Side-chain replacements in a minibinder against a ketosteroid isomerase homolog

The target is a ketosteroid isomerase homolog from Geodermatophilaceae, possibly one domain of a longer protein. Its site combines one face of a helix, two strand residues and several loops.

Target sequence: MDGNEYGVRAALEAWAQAVRQADVDAVLALHSDDVVLFDVPPPMTITGTEGYLAQWRLFWDAQGEGLFDVSDLTVVAGDDVAFAHGLLRIGAAGTEGFQVRLTVGLRRDGERWLVTHEHHSVPAG

Starting binder, a helical protein of 92 residues: MSEEDREEVRRLKREVGRAARKLTNPPKYGKLFERIAIAAILFFRGGEEYDRLLEARLEEIERLLKKVPKEEREYIEAVERLVRKMREVLSR

The two are predicted to dock like this:
Amino acid sequence: MDGNEYGVRAALEAWAQAVRQADVDAVLALHSDDVVLFDVPPPMTITGTEGYLAQWRLFWDAQGEGLFDVSDLTVVAGDDVAFAHGLLRIGAAGTEGFQVRLTVGLRRDGERWLVTHEHHSVPAG
Amino acid sequence: MSEEDREEVRRLKREVGRAARKLTNPPKYGKLFERIAIAAILFFRGGEEYDRLLEARLEEIERLLKKVPKEEREYIEAVERLVRKMREVLSR
């Protein structure tokens, strides 16, 4: 695994851990100021860290403590930009939960990788 | 919606989660789990423009719940209580 791919994987695992812990500062530290989120519930598009955080507060309020795991992650990393996709498993602790498709676009910022686009989806129907 | 309504829905959602742990074959119900999670998010978001979407989601949950074996009474009853409370709030 090259260093760029390793860095992207580490950032996404840190993000998942921050979400599990409801750690606002850690969640935001992994995203660019102009992040764009496409999420399963409305609205159609969310831009910027304030809107991004508001979706996570809504999620934490609705879901409580629970499962939030990333799996099946594929990373394609260049020197300055990367993308990744995989699956999220979400749900009440101790259950199987349900899966959501995750796609992210990232930009390098010095030694960090920042998520600049994040897409959560489930199959239609 | 009041903070009391929000807290009651949180409690009912937790009861659904506890009951889900007792299901015989949990992977069979992933779609139902997802629909319930999205309905809760819509409920907590609120806003008149999303009421019809939430109503449609609750109808879908009820349809999926009919496919759950009747022996899973604790789970069925927990989901029914959650849906009933959400409908009560929507009707105001």
């Amino acid at each position: 695994m090259d260093g760029n791919e390793y860095g992207v994987r580490a950032a996404l695992e840190a993000w998942a851990q921050a979400v599990r812990q409801a750690d606002v500062d850690a969640v935001l530290a992994l995203h660019s100021d102009d992040v764009v989120l496409f999420d399963v519930p409305p609205p159609m598009t969310i831009t910027g860290t304030e809107g991004y955080l508001a979706q996570w507060r809504l999620f934490w309020d609705a879901q409580g403590e629970g499962l939030f795991d990333v799996s099946d992650l594929t990373v394609v990393a260049g020197d300055d930009v990367a993308f990744a996709h995989g699956l999220l498993r979400i749900g009440a602790a101790g259950t199987e939960g349900f899966q959501v498709r995750l796609t992210v676009g990232l930009r390098r910022d010095g030694e960090r990788w920042l998520v600049t686009h994040e897409h959560h989806s489930v199959p239609a129907g | 919606m009041s903070e009391e309504d929000r807290e009651e829905v949180r409690r009912l959602k937790r009861e659904v989660g506890r009951a889900a742990r007792k299901l015989t074959n949990p992977p069979k119900y992933g779609k139902l789990f997802e629909r319930i999670a999205i309905a809760a998010i819509l409920f907590f978001r609120g806003g008149e423009e999303y009421d019809r979407l939430l109503e449609a989601r609750l109808e879908e949950i009820e349809r999926l719940l009919k496919k759950v074996p009747k022996e899973e009474r604790e789970y069925i009853e927990a989901v029914e209580r959650l849906v009933r409370k959400m409908r009560e709030v929507l009707s105001r």

The target offers nonpolar surface at Val40, Pro41, Pro42, Leu58, Phe59 and Phe98, and polar side chains at Gln55, Asp61 and Gln63. All structures here, and all verdicts on whether binding rises, falls or holds, come from computation rather than measurement. Each mutant is made from and compared with the parent, meaning the best design so far. Replacements are always in the binder.

1. Q: Phe33 rests on target Gly97, while Arg45 lies against target Leu58 and hydrogen-bonds to Gln55 and the Pro42 backbone. If I introduce Phe33Leu and Arg45Met, does binding go down? A: Yes, predicted binding drops sharply, and no reliable bound arrangement emerges. Methionine cannot supply arginine's hydrogen bonds, a plausible cause, though the two replacements are not separated.

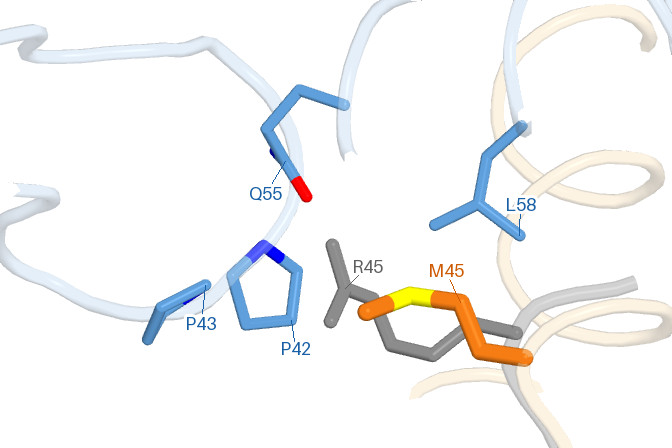
Arg45Met near target Pro42, Gln55 and Leu58, with the old side chain gray, the new one orange and target residues blue, as in every close-up. These views use one predicted model apiece and draw its polar contacts as dashes; the description keeps to bonds found in a majority of the models.

2. Q: Phe33 touches target Gly97, and binder Leu42 touches target Pro42. How do Phe33Met and Leu42Tyr rate as a modification? A: Harmful to predicted binding, most likely. Met33 keeps the Gly97 contact, Tyr42 covers target Pro41 and Pro42, and binder Tyr50 gains a hydrogen bond to the Pro42 backbone. These added contacts do not explain the decline.

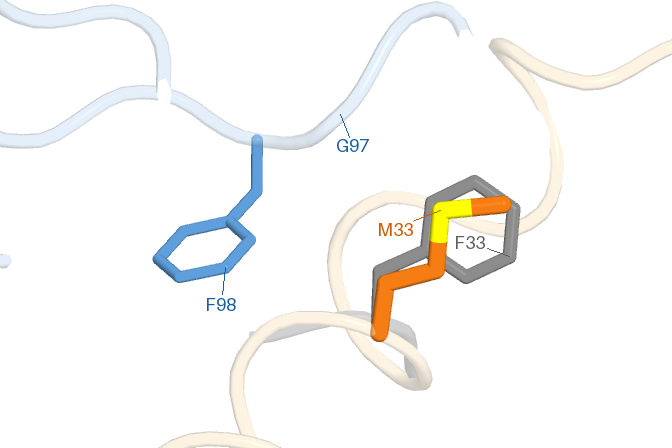
Phe33Met beside target Gly97 and Phe98.

3. Q: Arg45, on the binder's second helix, spans target Pro42, Gln55 and Leu58. Does the Arg45Trp mutant bind less well than the parent? A: Yes, far less well in the prediction, and its placement becomes uncertain. This single replacement shows that the position matters. A rigid indole probably fits poorly where a flexible chain brings hydrogen-bond donors to both a loop and a helix of the target.

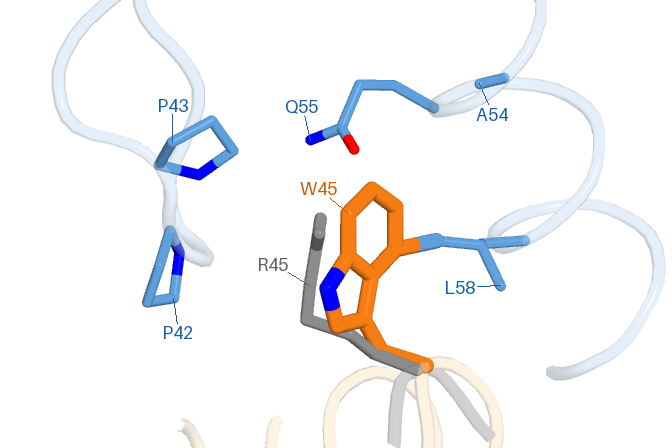
Arg45Trp among target Pro42, Pro43, Gln55 and Leu58.

4. Q: Arg10, on the first helix, forms a salt bridge with target Asp61, and binder Phe44 leans on target Asp61 and Ala62. Would binding be better or worse after Arg10Glu and Phe44Arg? A: Much worse, as modelled, with no dependable complex. Glu10 would face a like charge, and Arg44 evidently does not compensate, although either replacement could be damaging.

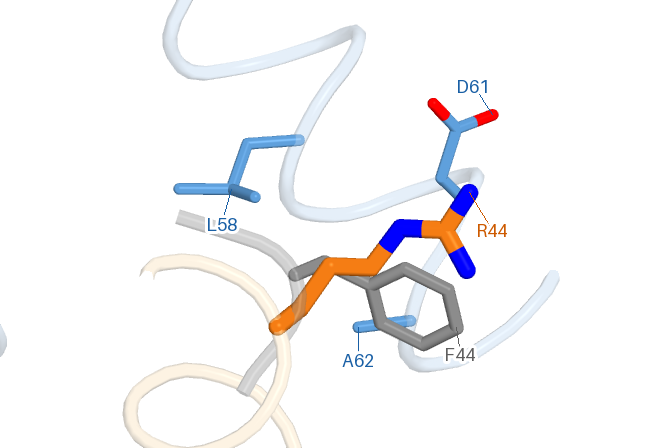
Phe44Arg beside target Leu58, Asp61 and Ala62.

5. Q: Lys31 hydrogen-bonds to the backbone of Gly125, the last residue of the target sequence. If I introduce Lys31Tyr, does binding go down? A: Yes, it is predicted to drop. Tyr31 finds no lasting partner, and new contacts elsewhere with target Thr95 and Phe98 do not make up for it. A flexible, positive side chain probably suits the oxygens at this chain end better than a ring.

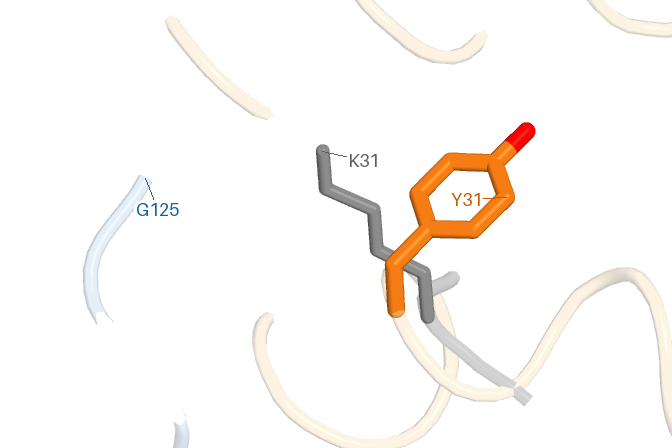
Lys31Tyr near target Gly125.

6. Q: Binder Leu42 and Arg45 both engage target Pro42, with the arginine also reaching Gln55 and Leu58. How do Leu42Phe and Arg45Pro rate? A: Very harmful, the prediction suggests, and the binder has no clear position on the target. Proline removes arginine's hydrogen bonds and may distort the second helix. The share owed to Phe42 is unknown.

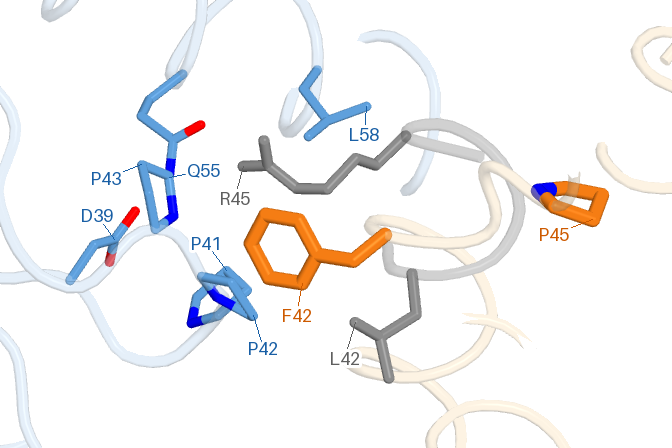
Leu42Phe and Arg45Pro, with the mutant laid onto the parent's pose, near target Pro41, Pro42, Gln55 and Leu58.

7. Q: Glu34 lies against target Phe98 and Val122, and Phe44 against target Asp61 and Ala62. Does the mutant with Glu34Gln and Phe44Tyr bind less well than the parent? A: Yes, its computed binding is far weaker, with no trustworthy arrangement to inspect. Both replacements look conservative, one removing a charge and the other adding a hydroxyl, and the cause remains unresolved.

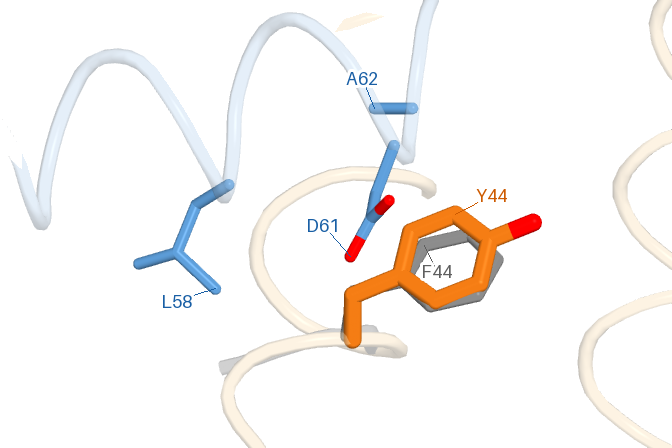
Phe44Tyr beside target Leu58, Asp61 and Ala62.

8. Q: Gly17, on the first helix, only grazes target Ala92 and Thr95, while Phe33 meets target Gly97. Would binding be better or worse after Gly17Glu and Phe33Met? A: Better, by prediction, and this mutant becomes the parent. Glu17 now rests on Ala92, and Met33 still meets Gly97. Replacing glycine may both fill a gap and steady the helix, but neither replacement is tested alone.

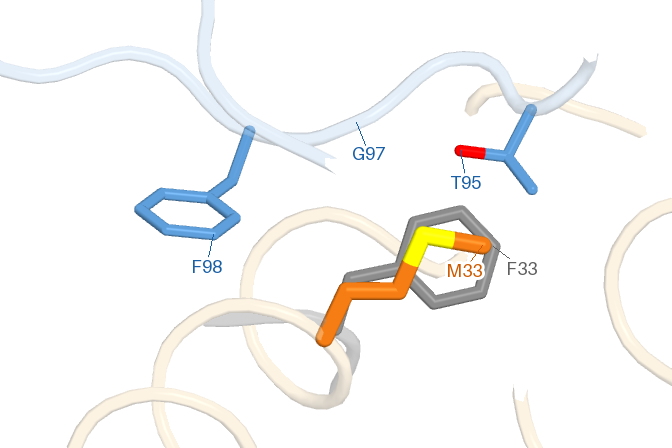
Phe33Met with target Thr95, Gly97 and Phe98.

9. Q: Arg10 pairs with target Asp61, while Arg21 hydrogen-bonds to the backbone of target Ala93 and touches Gly94. If I introduce Arg10Asn and Arg21Leu, does binding go down? A: Yes, modelled binding falls steeply, and the binder cannot be placed with confidence. Short, neutral asparagine cannot form the salt bridge, which may be the reason, though Leu21 could contribute.

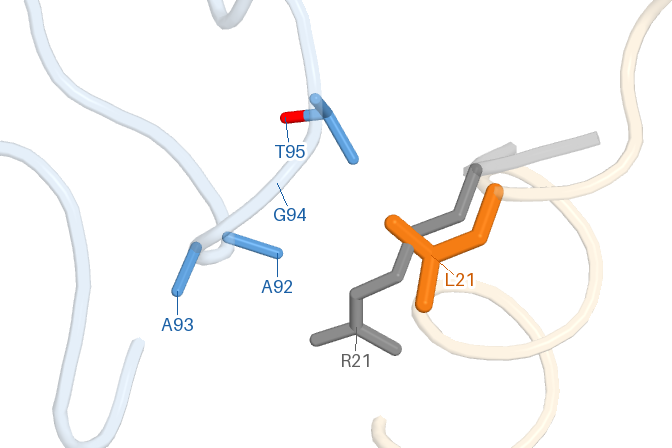
Arg21Leu beside the target loop from Ala92 to Thr95.

10. Q: Ala20, on the first helix, sits against target Thr95. How does Ala20Gly rate? A: Most likely harmful, since predicted binding weakens. Gly20 scarcely reaches Thr95. Losing the methyl group probably costs a small packing surface, and glycine's flexibility may also loosen the helix.

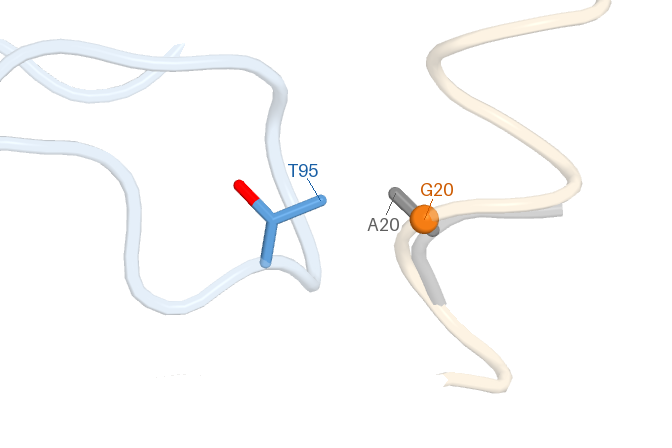
Ala20Gly next to target Thr95.

11. Q: Arg10 makes its salt bridge to target Asp61, and in this parent Lys13 hydrogen-bonds to the backbone of target Ala62. Does the mutant with Arg10Gln and Lys13His bind less well? A: Yes, it is expected to bind far less well. Gln10 hydrogen-bonds to the Asp61 backbone and His13 keeps the bond to Ala62, but the salt bridge is gone. Hydrogen bonds alone seem a poor substitute for positive charge here.

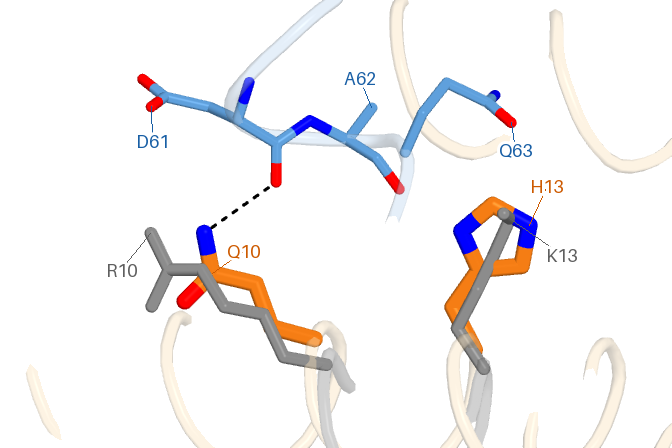
Arg10Gln and Lys13His with target Asp61, Ala62 and Gln63.

12. Q: Ile41 contacts target Pro41 and Phe59, while Arg45 bonds to target Gln55 and lies along Leu58. Would binding be better or worse after Ile41Phe and Arg45Leu? A: Much worse, apparently, in the model. Phe41 touches target Pro41, Gln55, Leu58 and Phe59, and Leu45 touches Pro42 and Leu58. The wider nonpolar contact may not repay the lost hydrogen bond, or the ring may crowd the interface.

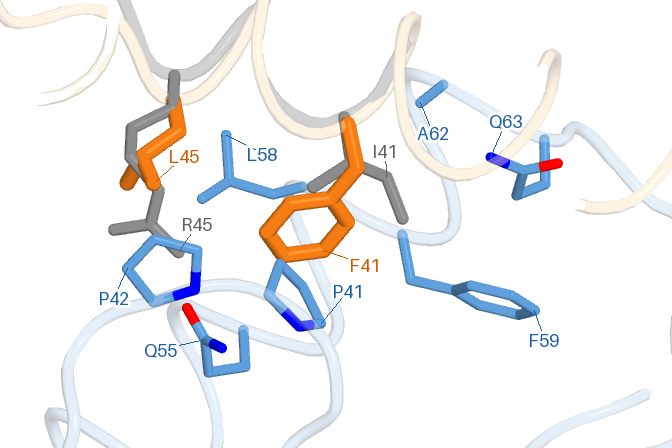
Ile41Phe and Arg45Leu among target Pro41, Pro42, Gln55, Leu58 and Phe59.

13. Q: Lys31 bonds to the backbone of target Gly125, and binder Ala40 just brushes target Ala62. If I introduce Lys31Ser and Ala40Val, does binding go down? A: Yes, computed binding drops. Val40 settles against Ala62, but Ser31 has no stable contact. As with tyrosine at position 31, the missing bond to Gly125 is a likely cause, although valine's own effect is unknown.

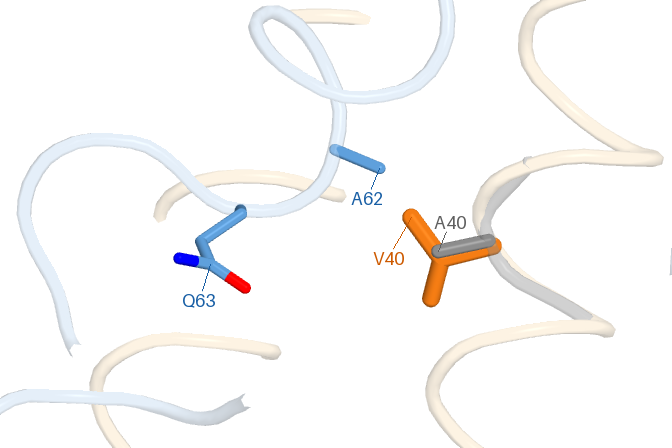
Ala40Val near target Ala62 and Gln63.

14. Q: Ala37, midway along the second helix, touches target Phe98. How does Ala37Leu rate? A: Beneficial to predicted binding, most likely, and it is carried forward. Leu37 reaches target Phe59 and Ala62 as well as Phe98, and binder Ala40 now meets Ala62. Leucine appears to fill a hydrophobic space between the target's helix and strand that alanine leaves open.

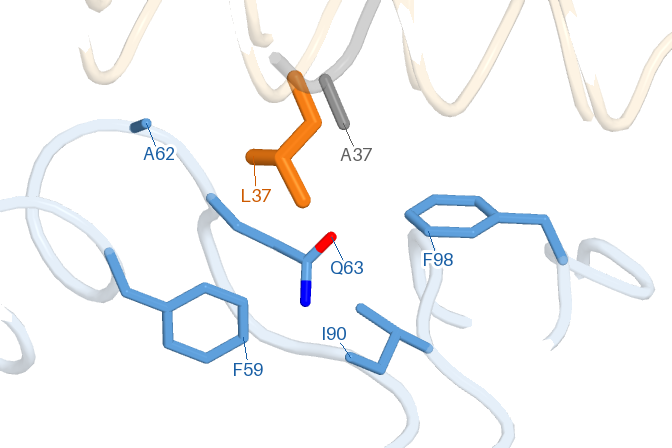
Ala37Leu among target Phe59, Ala62, Ile90 and Phe98.

15. Q: Arg21 bonds to the backbone of target Ala93 and rests on Ala93 and Gly94, while Phe44 covers target Asp61 and Ala62. Does the mutant with Arg21Ser and Phe44Leu bind less well than the parent? A: No, it is predicted to bind better, and it becomes the parent. Ser21 hardly meets the loop, Leu44 keeps both partners, and binder Glu17 gains a hydrogen bond to target Gln63. Binder Met33, Ala40 and Ile41 lose contact with target Gly97, Ala62 and Phe59, respectively. The smaller side chains may let the binder settle differently, but these mixed changes do not clearly explain the gain.

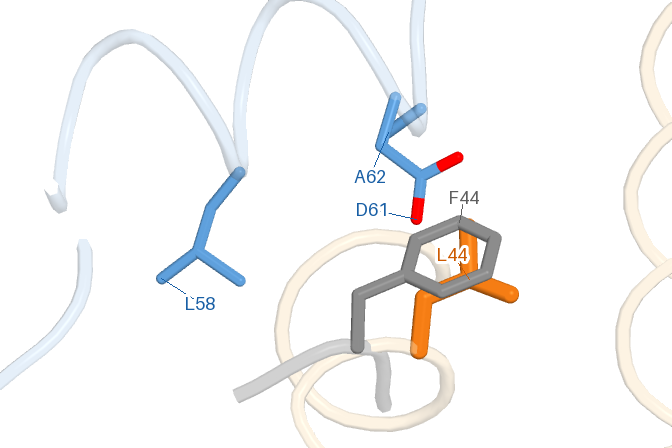
Phe44Leu beside target Leu58, Asp61 and Ala62.

16. Q: Lys13 donates a hydrogen bond to the backbone of target Ala62. Would binding be better or worse after Lys13Tyr? A: Far worse, according to the prediction. Tyr13 leans on Ala62 without that bond. Binder Glu17 also loses its bond to target Gln63, and Leu37 its contact with Ala62. Lysine probably suits the exposed carbonyls at the end of the target helix, whereas the bulky ring disturbs its neighbours.

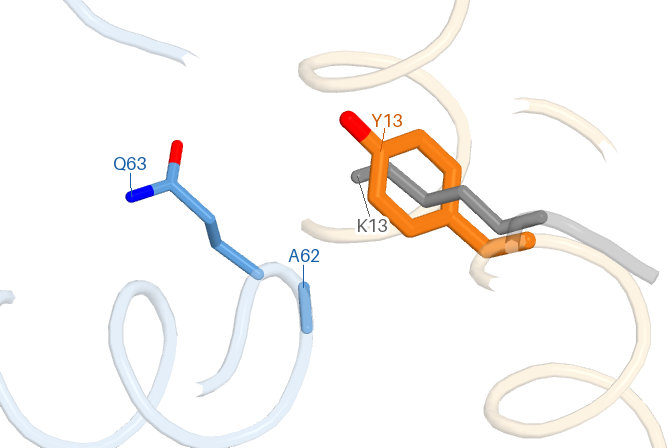
Lys13Tyr near target Ala62 and Gln63.

17. Q: Leu37 contacts target Phe59, Ala62 and Phe98, and Ile38 contacts target Val40 and Pro41. If I introduce Leu37Lys and Ile38Gln, does binding go down? A: Yes, expected binding drops greatly, and no convincing complex is found. Burying a charge and an amide against this nonpolar surface would probably strip them of water without offering partners in return.

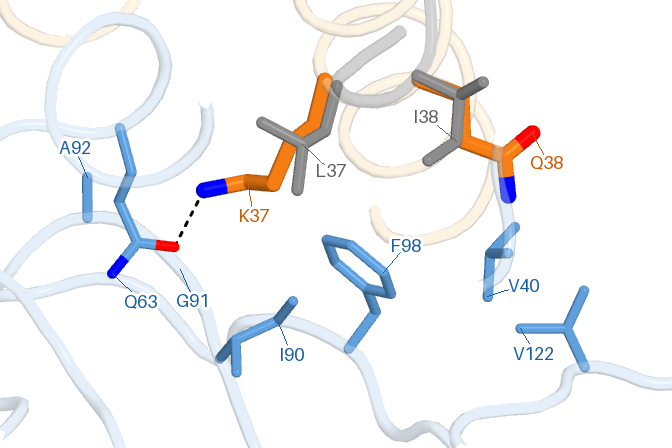
Leu37Lys and Ile38Gln with target Val40, Ile90, Phe98 and Val122.

18. Q: Glu34 rests on target Phe98 and Val122, while Arg45 now bonds to the backbone of target Pro42 and touches Leu58. How do Glu34Gln and Arg45His rate? A: Harmful, most likely, to modelled binding. Gln34 keeps both contacts. His45 touches Leu58 and hydrogen-bonds to target Asp61 in place of Pro42, while binder Leu44 loses contact with Asp61. Histidine may be too short to hold the loop, though the charge lost at position 34 could also matter.

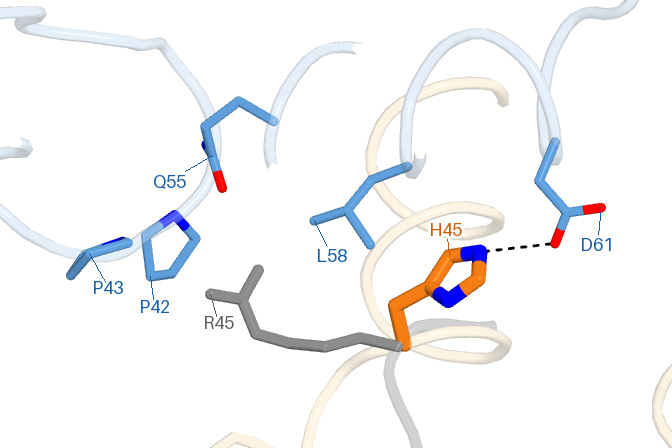
Arg45His among target Pro42, Gln55, Leu58 and Asp61.

19. Q: Leu37 sits between target Phe59, Ala62 and Phe98. Does the Leu37Met mutant bind less well than the parent? A: Yes, less well, as computed. Met37 keeps those partners and adds target Gln63, so contacts alone do not explain the result. Branched leucine may fit the space more snugly and give up less flexibility on binding.

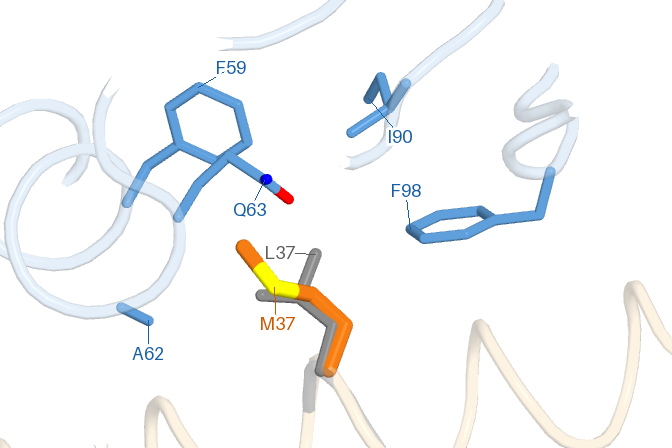
Leu37Met among target Phe59, Ala62, Gln63 and Phe98.

The best design overall is mutant 15, which carries Gly17Glu, Arg21Ser, Phe33Met, Ala37Leu and Phe44Leu. It is predicted to bind far better than the starting design, and its interface is modelled with confidence.

Final sequence: MSEEDREEVRRLKREVERAASKLTNPPKYGKLMERILIAAILFLRGGEEYDRLLEARLEEIERLLKKVPKEEREYIEAVERLVRKMREVLSR

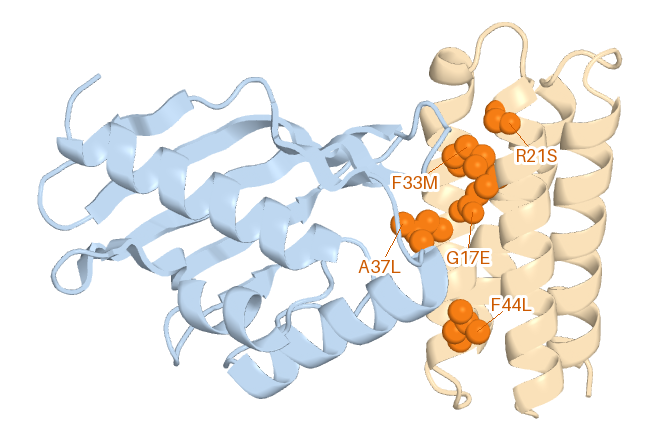
The whole final complex, with the target pale blue, the binder pale orange and side chains that differ from the start as orange spheres.

Against this target, the predictions favor a largely nonpolar face on the binder's second helix. Leucine at 37, against target Phe59, Ala62 and Phe98, has the clearest support, outdoing both alanine and methionine. Binder Ile38, Ile41 and Leu42 cover the target loop from Val40 to Pro42, helped by Tyr50 and Leu53. Binder Met33 and Glu34 meet target Phe98, Leu44 meets target Asp61 and Ala62, and Pro26 and Pro27 rest on target Glu96. The binder's Glu17 with Met33, and Ser21 with Leu44, are supported only as pairs.

Around that face, the predictions favor long, positive side chains: Arg10 for target Asp61, and Lys13, Lys31 and Arg45 for the backbones of target Ala62, Gly125 and Pro42, respectively. They disfavor aromatic rings at binder positions 13, 31 and 45, and glycine at 20. Paired replacements also caution against removing the charge at 10 or 34, placing polar groups at 37 and 38, or putting rings at 41 and 42. In these models, extra packing does not rescue a design that gives up one of its positively charged anchors to Asp61, Ala62, Gly125 or the Pro42 region of the target.